# Fitting a two-helix minibinder to an Hpt domain

The binder covers a mostly helical surface on an Hpt domain-containing protein from Nitrospirota, where aromatic and aliphatic side chains lie beside a rim of acidic residues. All structures here are predicted, and every binding outcome is computed from them rather than measured.

Target sequence: MCHSSDRIGSGAIQHGVIDVSSVVERLDPPMNVDQEQPAGISAPVDYSAALLWVDGDRALLTELVEIFLEDCPRRLHELEQAVTDGNAIMIKQSAHSLKGMVACFGAKLAQERAAEMEGLGKAGDVTNTSALLPQLQLEFARVMNCLMGADWRGMN

Starting binder, 66 residues: SDDDIEDEIDQIIAMLYFLSRIYERLRRRLKSSSSSAEERAEAKALLKTTRKNIKKLIKELKAKLN

Mutations are always in the binder, and each variant is compared with the parent, the best design so far.

## Variant 1

Problem: What happens when helix 1 takes Leu19 to Gln, Arg25 to Lys and Leu26 to Tyr?

Solution: Predicted affinity decreases sharply. Arg25 lies against target Ile67 and pairs with Glu66 and Glu70, whereas the shorter lysine pairs with Glu63 and Glu66. Tyr26 hydrogen-bonds to target Glu63, and binder Arg29 loses its salt bridge there. Gln19, like the leucine, only grazes target Leu60. Disruption along the acidic rim may outweigh the new bond.

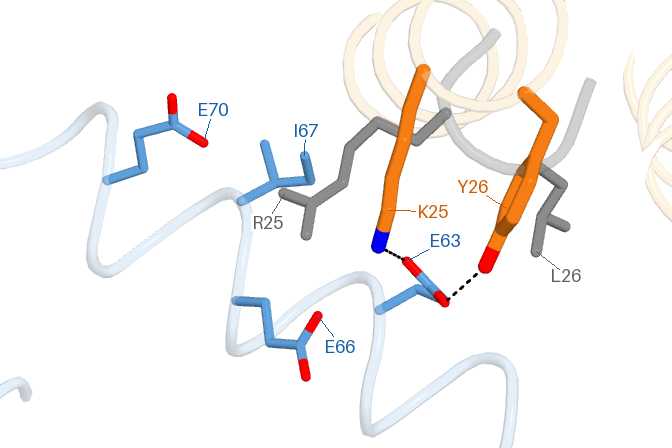
Arg25 to Lys and Leu26 to Tyr near target Glu63, Glu66, Ile67 and Glu70, with old side chains gray, new ones orange and target residues blue. Only one of the repeated predictions is pictured each time, with dashes for its possible hydrogen bonds; a bond that most other predictions lack is treated as absent in the text.

## Variant 2

Problem: How do Arg21 to Val and Arg29 to Ile in helix 1 fare with Thr50 to Met in helix 2?

Solution: The combination is predicted to be very damaging. Val21 keeps the contact with target Ile67 but cannot form arginine's salt bridges to Glu70 and Asp71. Ile29 gives up the bridge to target Glu63. Met50 gains contact with target Leu60, apparently poor compensation for removing positive charges from an acidic surface.

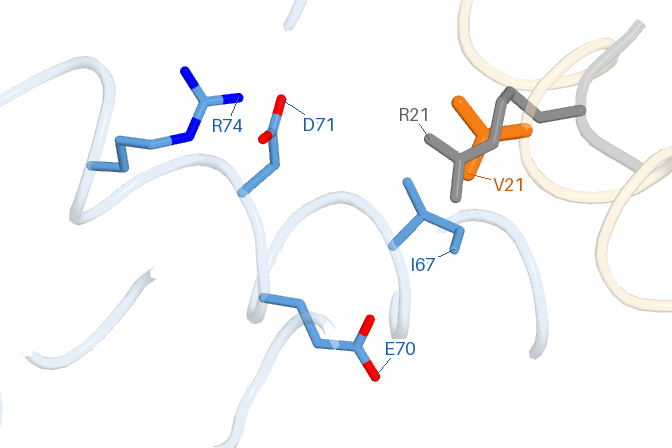
Arg21 to Val beside target Ile67, Glu70, Asp71 and Arg74.

## Variant 3

Problem: What follows from Gln11 to Glu, Ala14 to Arg and Leu26 to Arg, all in helix 1?

Solution: Predicted affinity is far lower. Glu11 hydrogen-bonds to target Trp53 but leaves Ala103. Arg14 extends beyond target Gly100 to Trp53 and Ala103, and Arg26 pairs with Glu63. However, the binder moves, and its Met15 loses target Leu64 and Cys104. The added contacts seem to come at the expense of the hydrophobic fit.

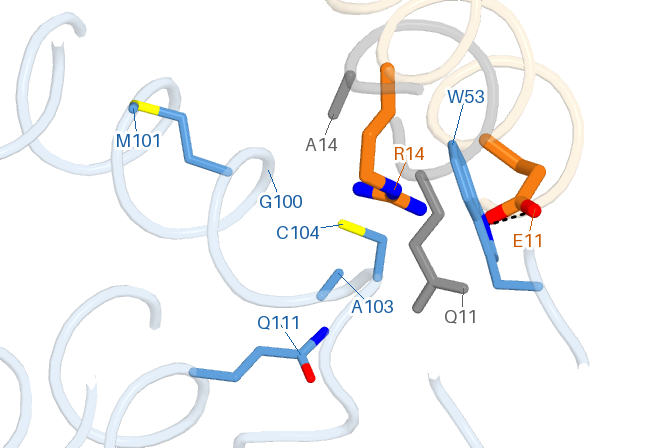
Gln11 to Glu and Ala14 to Arg near target Trp53, Gly100, Ala103 and Cys104.

## Variant 4

Problem: What is the effect of Phe18 to His in helix 1, with Leu46 to His and Lys56 to Tyr in helix 2?

Solution: Predicted affinity falls steeply, and the model cannot place the binder reliably. In the parent, Phe18 nestles among target Leu64, Ile67, Phe68, Met101 and Cys104, Leu46 covers Ala59 and Leu60, and Lys56 pairs with Asp55. Polar histidine probably suits these oily sites poorly, and tyrosine lacks lysine's charge.

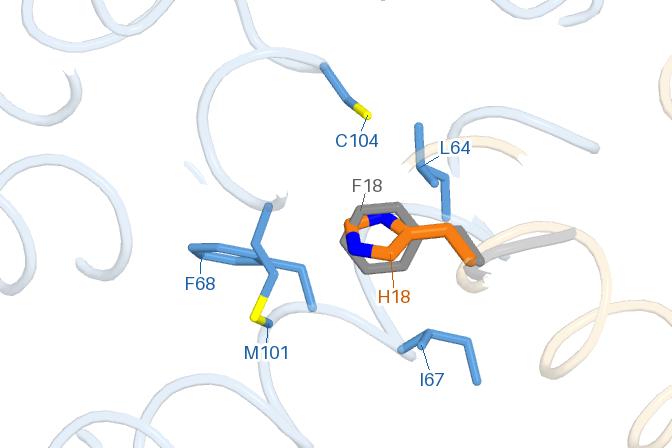
Phe18 to His, overlaid on the parent's pose, among target Leu64, Ile67, Phe68, Met101 and Cys104.

## Variant 5

Problem: How does helix 1 respond to Ile12 to Lys and Leu19 to Pro?

Solution: These mutations are predicted to be highly damaging. Ile12 skims target Trp53, while Lys12 finds no lasting partner. The binder repositions, bringing Pro19 to target Trp53 instead of Leu60, and binder Gln11 and Ala14 lose their partners. Proline lacks the backbone hydrogen-bond donor a helix needs, so distortion is a plausible cause.

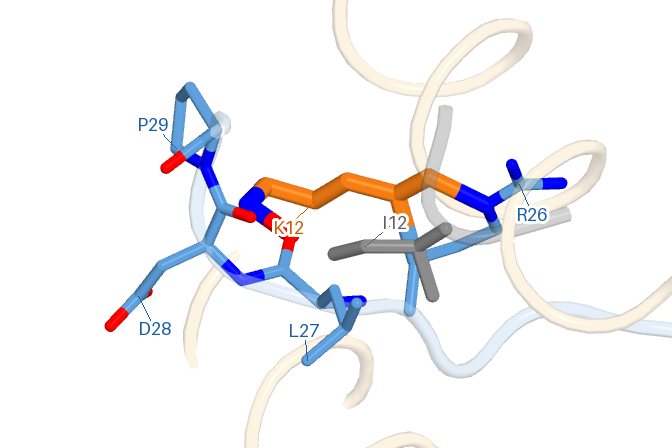
Ile12 to Lys, with the parent overlaid on the variant's pose, near target Arg26, Leu27, Asp28 and Pro29.

## Variant 6

Problem: What do Asp10 to Ser and Leu19 to Val do in helix 1?

Solution: Predicted affinity decreases greatly. Asp10 rests against target His96, and Ser10 hydrogen-bonds to it. Val19 meets target Trp53 instead of Leu60, while binder Met15 leaves target Leu64 and gains Gly100 and Ala103. This rearrangement suggests that leucine helps seat the helix, even though its direct contact is slight.

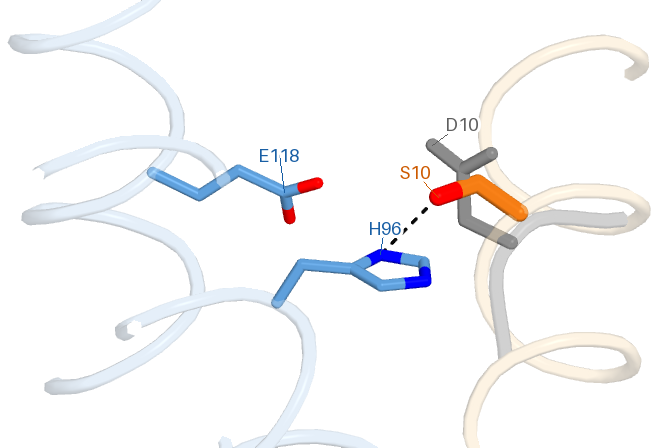
Asp10 to Ser, with the parent overlaid on the variant's pose, near target His96 and Glu118.

## Variant 7

Problem: What if Asp10 to Ser is paired with Arg25 to Phe, further along helix 1?

Solution: Predicted affinity is much lower, with no dependable binding arrangement to inspect. Phenylalanine cannot replace the salt bridges from Arg25 to target Glu66 and Glu70. That is a likely cost, although the serine, at the position facing target His96, is not tested separately.

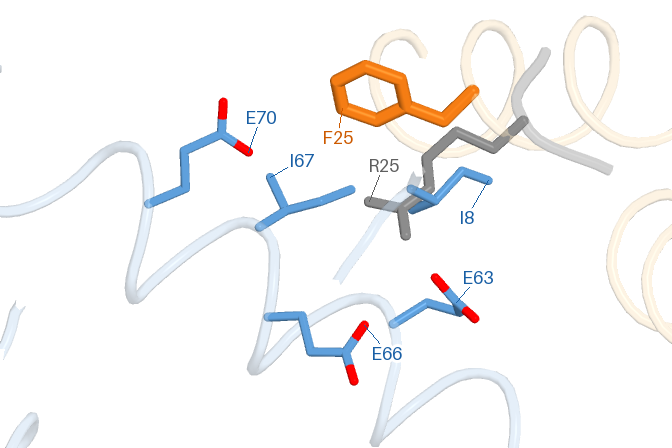
Arg25 to Phe near target Glu63, Glu66, Ile67 and Glu70.

## Variant 8

Problem: How do Asp10 to Gly in helix 1, Arg40 to Lys in helix 2 and terminal Asn66 to Gln compare with the parent?

Solution: They are predicted to be tolerated, with little change, and the parent stays. Gly10 only brushes target His96 and Gly100, so the aspartate's contact with His96 looks dispensable. Binder positions 40 and 66 have no persistent target partner before or after.

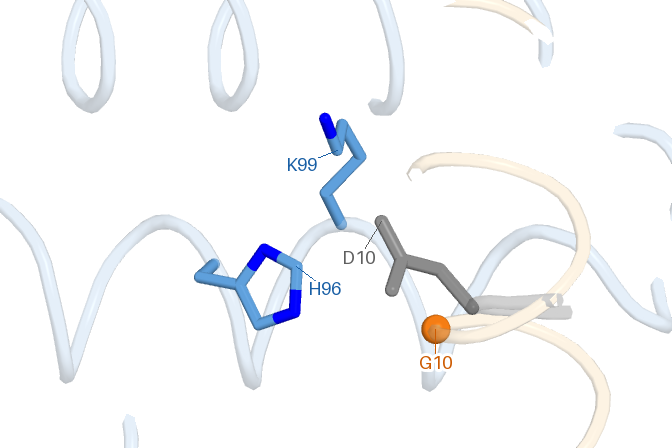
Asp10 to Gly beside target His96 and Lys99.

## Variant 9

Problem: What comes of Asp10 to Ile and Leu26 to Tyr in helix 1, plus Lys56 to Glu in helix 2?

Solution: The set is predicted to be severely damaging, and the binder's placement becomes uncertain. Glu56 could repel target Asp55, the lysine's salt-bridge partner. Ile10 and Tyr26 also add bulk at positions facing target His96 and Glu63, so the cause remains unresolved.

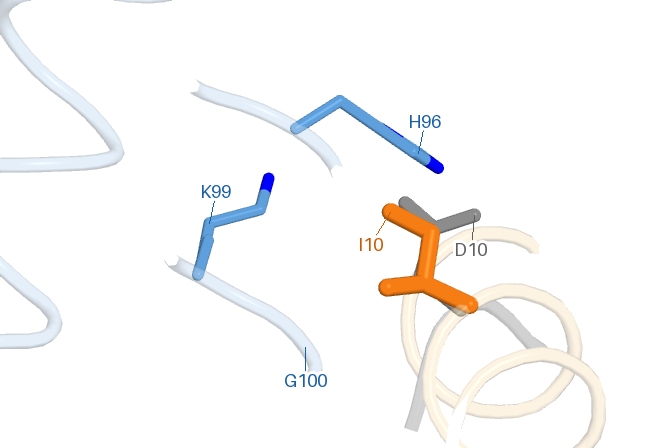
Asp10 to Ile near target His96, Lys99 and Gly100.

## Variant 10

Problem: What happens with Ala14 to Trp in helix 1 and Lys56 to Arg in helix 2?

Solution: Predicted affinity increases, and this variant becomes the parent. Ala14 reaches only target Gly100, while tryptophan spreads across Ser97, Gly100 and Met101. Glycine has no side chain, which plausibly leaves room for a broad ring. Arg56 trades lysine's salt bridge with target Asp55 for a hydrogen bond to the Trp53 backbone.

Binder Asn53 also settles against target Val54 and Leu60, though binder Phe18 loses target Phe68 and binder Arg21 loses target Glu70. Either mutation, or both, may supply the gain.

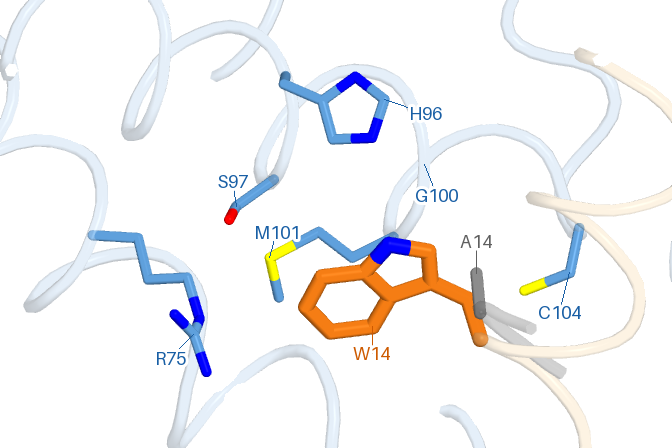
Ala14 to Trp near target Arg75, Ser97, Gly100 and Met101.

## Variant 11

Problem: How does Met15 to Ala in helix 1 fare with Thr49 to Gln and Asn53 to Ser in helix 2?

Solution: Predicted affinity is lower. Met15 spans target Trp53, Leu64 and Cys104, but alanine reaches only Trp53. Gln49 loses threonine's hydrogen bond to target Asp57. Ser53 exchanges contact with target Val54 and Leu60 for a hydrogen bond to Asp55. Thinning the interface on both helices at once may explain the decline.

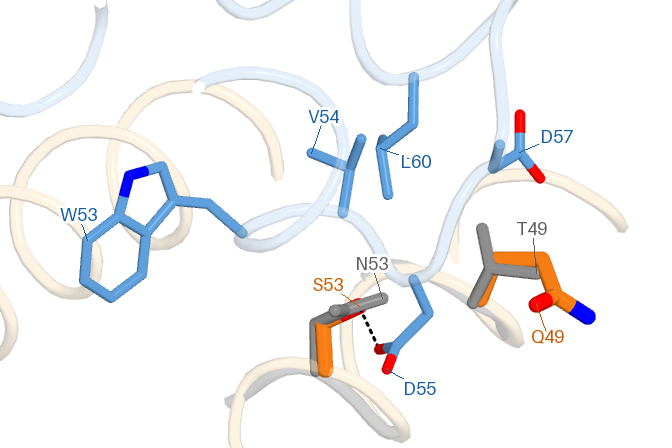
Asn53 to Ser and Thr49 to Gln near target Val54, Asp55, Asp57 and Leu60.

## Variant 12

Problem: What follows from Arg21 to Val in helix 1, with Leu46 to Asn and Thr49 to Phe in helix 2?

Solution: Predicted affinity drops a long way. Val21 again keeps target Ile67 but forfeits the salt bridge to Asp71. Leu46 covers target Ala59, Leu60 and Glu63, a patch that asparagine hardly reaches. Phe49 lies against target Asp57 without threonine's hydrogen bond. Each new side chain seems less suited to its surroundings.

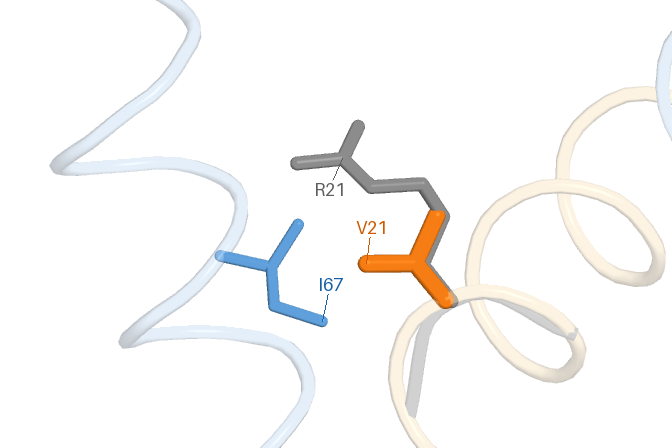
Arg21 to Val, with the parent overlaid on the variant's pose, beside target Ile67.

## Variant 13

Problem: What is the effect of Phe18 to Arg in helix 1 and Arg56 to Asn in helix 2?

Solution: This pair is predicted to be very damaging. Arg18 retains target Leu64 and Cys104 and hydrogen-bonds to the Gly100 backbone, but loses Ile67 and Met101. Binder Trp14 loses target Met101 too. Asn56 lacks arginine's bond to the target Trp53 backbone. A charge in the hydrophobic pocket is probably costly, consistent with the histidine variant.

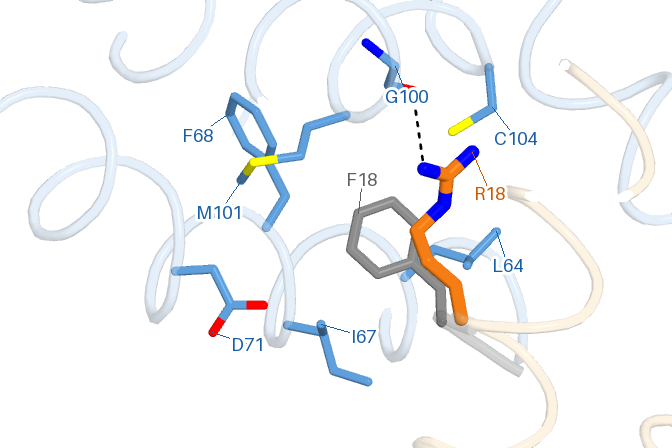
Phe18 to Arg among target Leu64, Ile67, Gly100, Met101 and Cys104.

## Variant 14

Problem: How do Leu19 to Asp in helix 1 and Arg56 to Phe and Leu57 to Glu in helix 2 perform?

Solution: Predicted affinity is far lower. Binder position 19 loses target Leu60, and positions 56 and 57 both lose target Trp53. The binder is displaced, drawing its Gln11 and Ile12 off that tryptophan as well. Replacing leucines with acids likely undermines the hydrophobic contact, and new salt bridges from binder Arg21 and Arg25 do not rescue it.

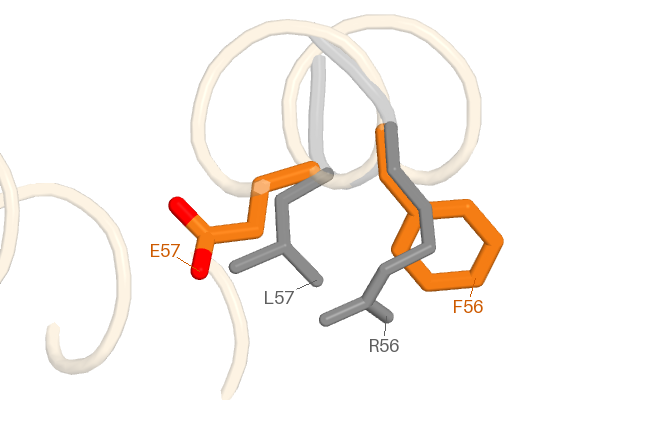
Arg56 to Phe and Leu57 to Glu, with the parent overlaid on the variant's pose and no target residue near enough to draw.

## Variant 15

Problem: What results from Asp10 to Ser, Gln11 to Ile and Ile22 to Ala, all in helix 1?

Solution: The combination is predicted to be advantageous, and it becomes the parent. Ile11 keeps glutamine's contacts with target Trp53 and Ala103 and adds Cys104, a good match for a nonpolar side chain. Ser10 just grazes target Gly100.

Ala22 largely gives up isoleucine's contacts with target Leu60, Glu63 and Leu64. Yet binder Phe18 gains target Phe68 and Phe105, and binder Leu19 gains target Leu64. The smaller residue may let the helix settle closer, though no mutation is isolated. Ser10 also appears in two variants with much lower predicted affinity, so it is no guarantee of improvement.

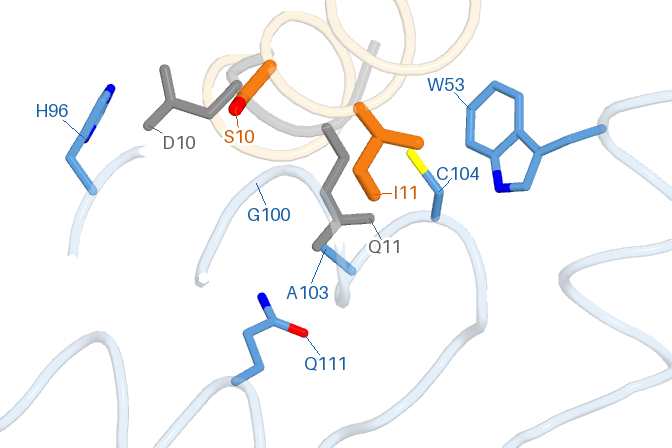
Gln11 to Ile and Asp10 to Ser near target Trp53, His96, Gly100, Ala103 and Cys104.

## Variant 16

Problem: What happens with Met15 to Ala in helix 1, Ser33 to Pro in the connecting loop and Thr49 to Gln in helix 2?

Solution: Predicted affinity is essentially unchanged, and the parent is kept. Ala15 again loses target Leu64 and Cys104, and Gln49 loses the bond to target Asp57. Binder position 33 stays clear of the target. New hydrogen bonds from binder Asn53 and Arg56 to the target backbone may compensate. Neither Met15 nor Thr49 appears essential in this parent.

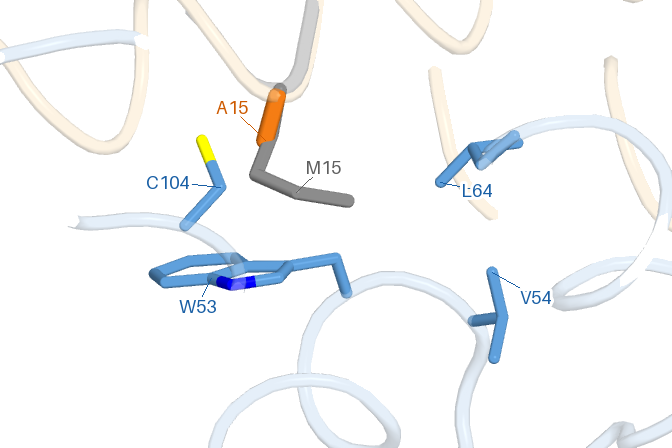
Met15 to Ala near target Trp53, Val54, Leu64 and Cys104.

## Variant 17

Problem: How do Ala22 to Leu in helix 1 and Leu57 to Gly in helix 2 fare?

Solution: Predicted affinity decreases. Leu22 makes fuller contact than alanine with target Glu63 and Leu64, but binder Phe18 loses that leucine. Gly57 scarcely reaches target Trp53, which binder Ile11 and Ile12 also lose. Bulk at position 22 may prop the helix away, while glycine may loosen helix 2.

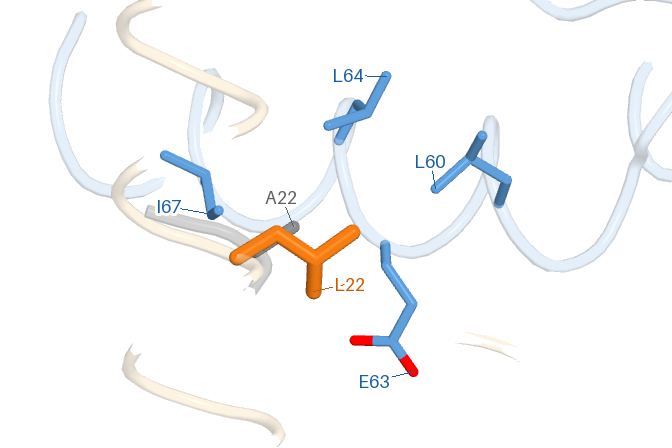
Ala22 to Leu near target Leu60, Glu63, Leu64 and Ile67.

## Variant 18

Problem: What do Thr49 to Gln, Thr50 to Ala and Asn53 to Ser do in helix 2?

Solution: All together are predicted to be tolerated, with no clear gain, so the parent stays. Gln49 gives up the bond to target Asp57, and Ser53 leaves target Val54 and Leu60 to bond with Asp55. Meanwhile Ala50 rests more fully on target Leu60 than threonine does, and binder Arg56 pairs with target Asp55. These exchanges seem to balance.

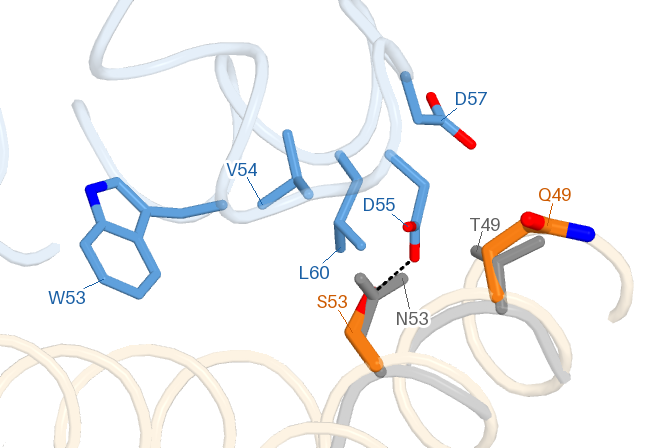
Asn53 to Ser and Thr49 to Gln beside target Val54, Asp55, Asp57 and Leu60.

## Variant 19

Problem: What follows from Ser34 to Lys in the loop and Leu57 to Val in helix 2?

Solution: Predicted affinity holds about level, and the parent is retained. Binder position 34 has no stable target contact either way. The shorter Val57 has only a glancing contact with target Trp53, while binder Thr50 gains target Leu60. Leucine's full reach appears unnecessary here.

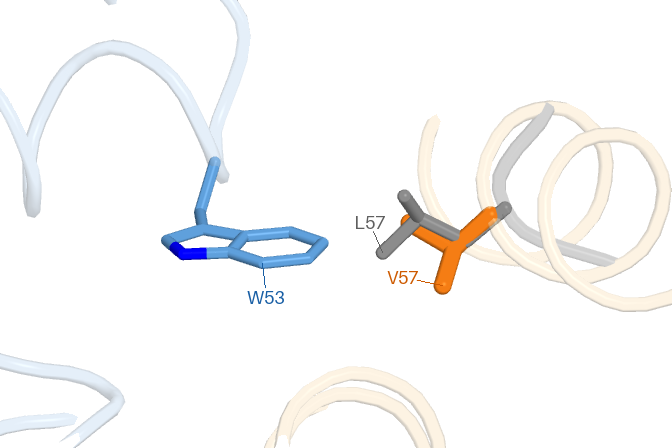
Leu57 to Val beside target Trp53.

## The resulting design

The best design is variant 15, which carries Asp10 to Ser, Gln11 to Ile, Ala14 to Trp, Ile22 to Ala and Lys56 to Arg. Its predicted affinity is far higher than that of the starting binder, and its interface is modelled with confidence.

Final sequence: SDDDIEDEISIIIWMLYFLSRAYERLRRRLKSSSSSAEERAEAKALLKTTRKNIKRLIKELKAKLN

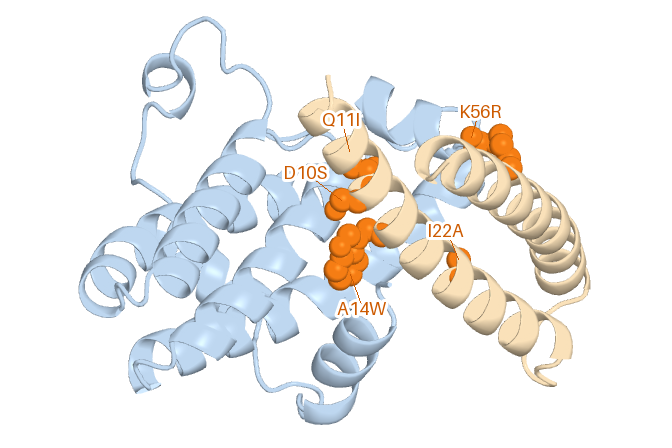
The whole final complex, with the target pale blue, the binder pale orange and side chains that differ from the start as orange spheres.

## What this target wants

Because mutations come in groups, preferences at single positions are inferences. The predictions favor a hydrophobic face on binder helix 1. Phe18 occupies the target pocket formed by Leu64, Ile67, Phe68, Met101, Cys104 and Phe105. Around it, the favored choices are a broad Trp14 over target Gly100, a nonpolar Ile11 against target Trp53, Leu19 against target Leu60 and Leu64, and a small residue at binder position 22.

At the rim, the predictions favor binder Arg21, Arg25 and Arg29 facing target Asp71, Glu70 and Glu63, respectively. On helix 2, they favor Leu46 over target Ala59 and Leu60, with a basic residue at 56 and an aliphatic one at 57 near target Trp53. Binder positions 10, 15, 49, 50 and 53 allow some variation, depending on the other mutations, as do the connecting loop and the terminal residue.

The predictions argue against polar or charged residues at binder position 18, replacing Leu19, enlarging Leu26, removing the rim arginines, and placing acids at 56 or 57. A new hydrogen bond or salt bridge is not expected to help if the hydrophobic face is unseated in the process.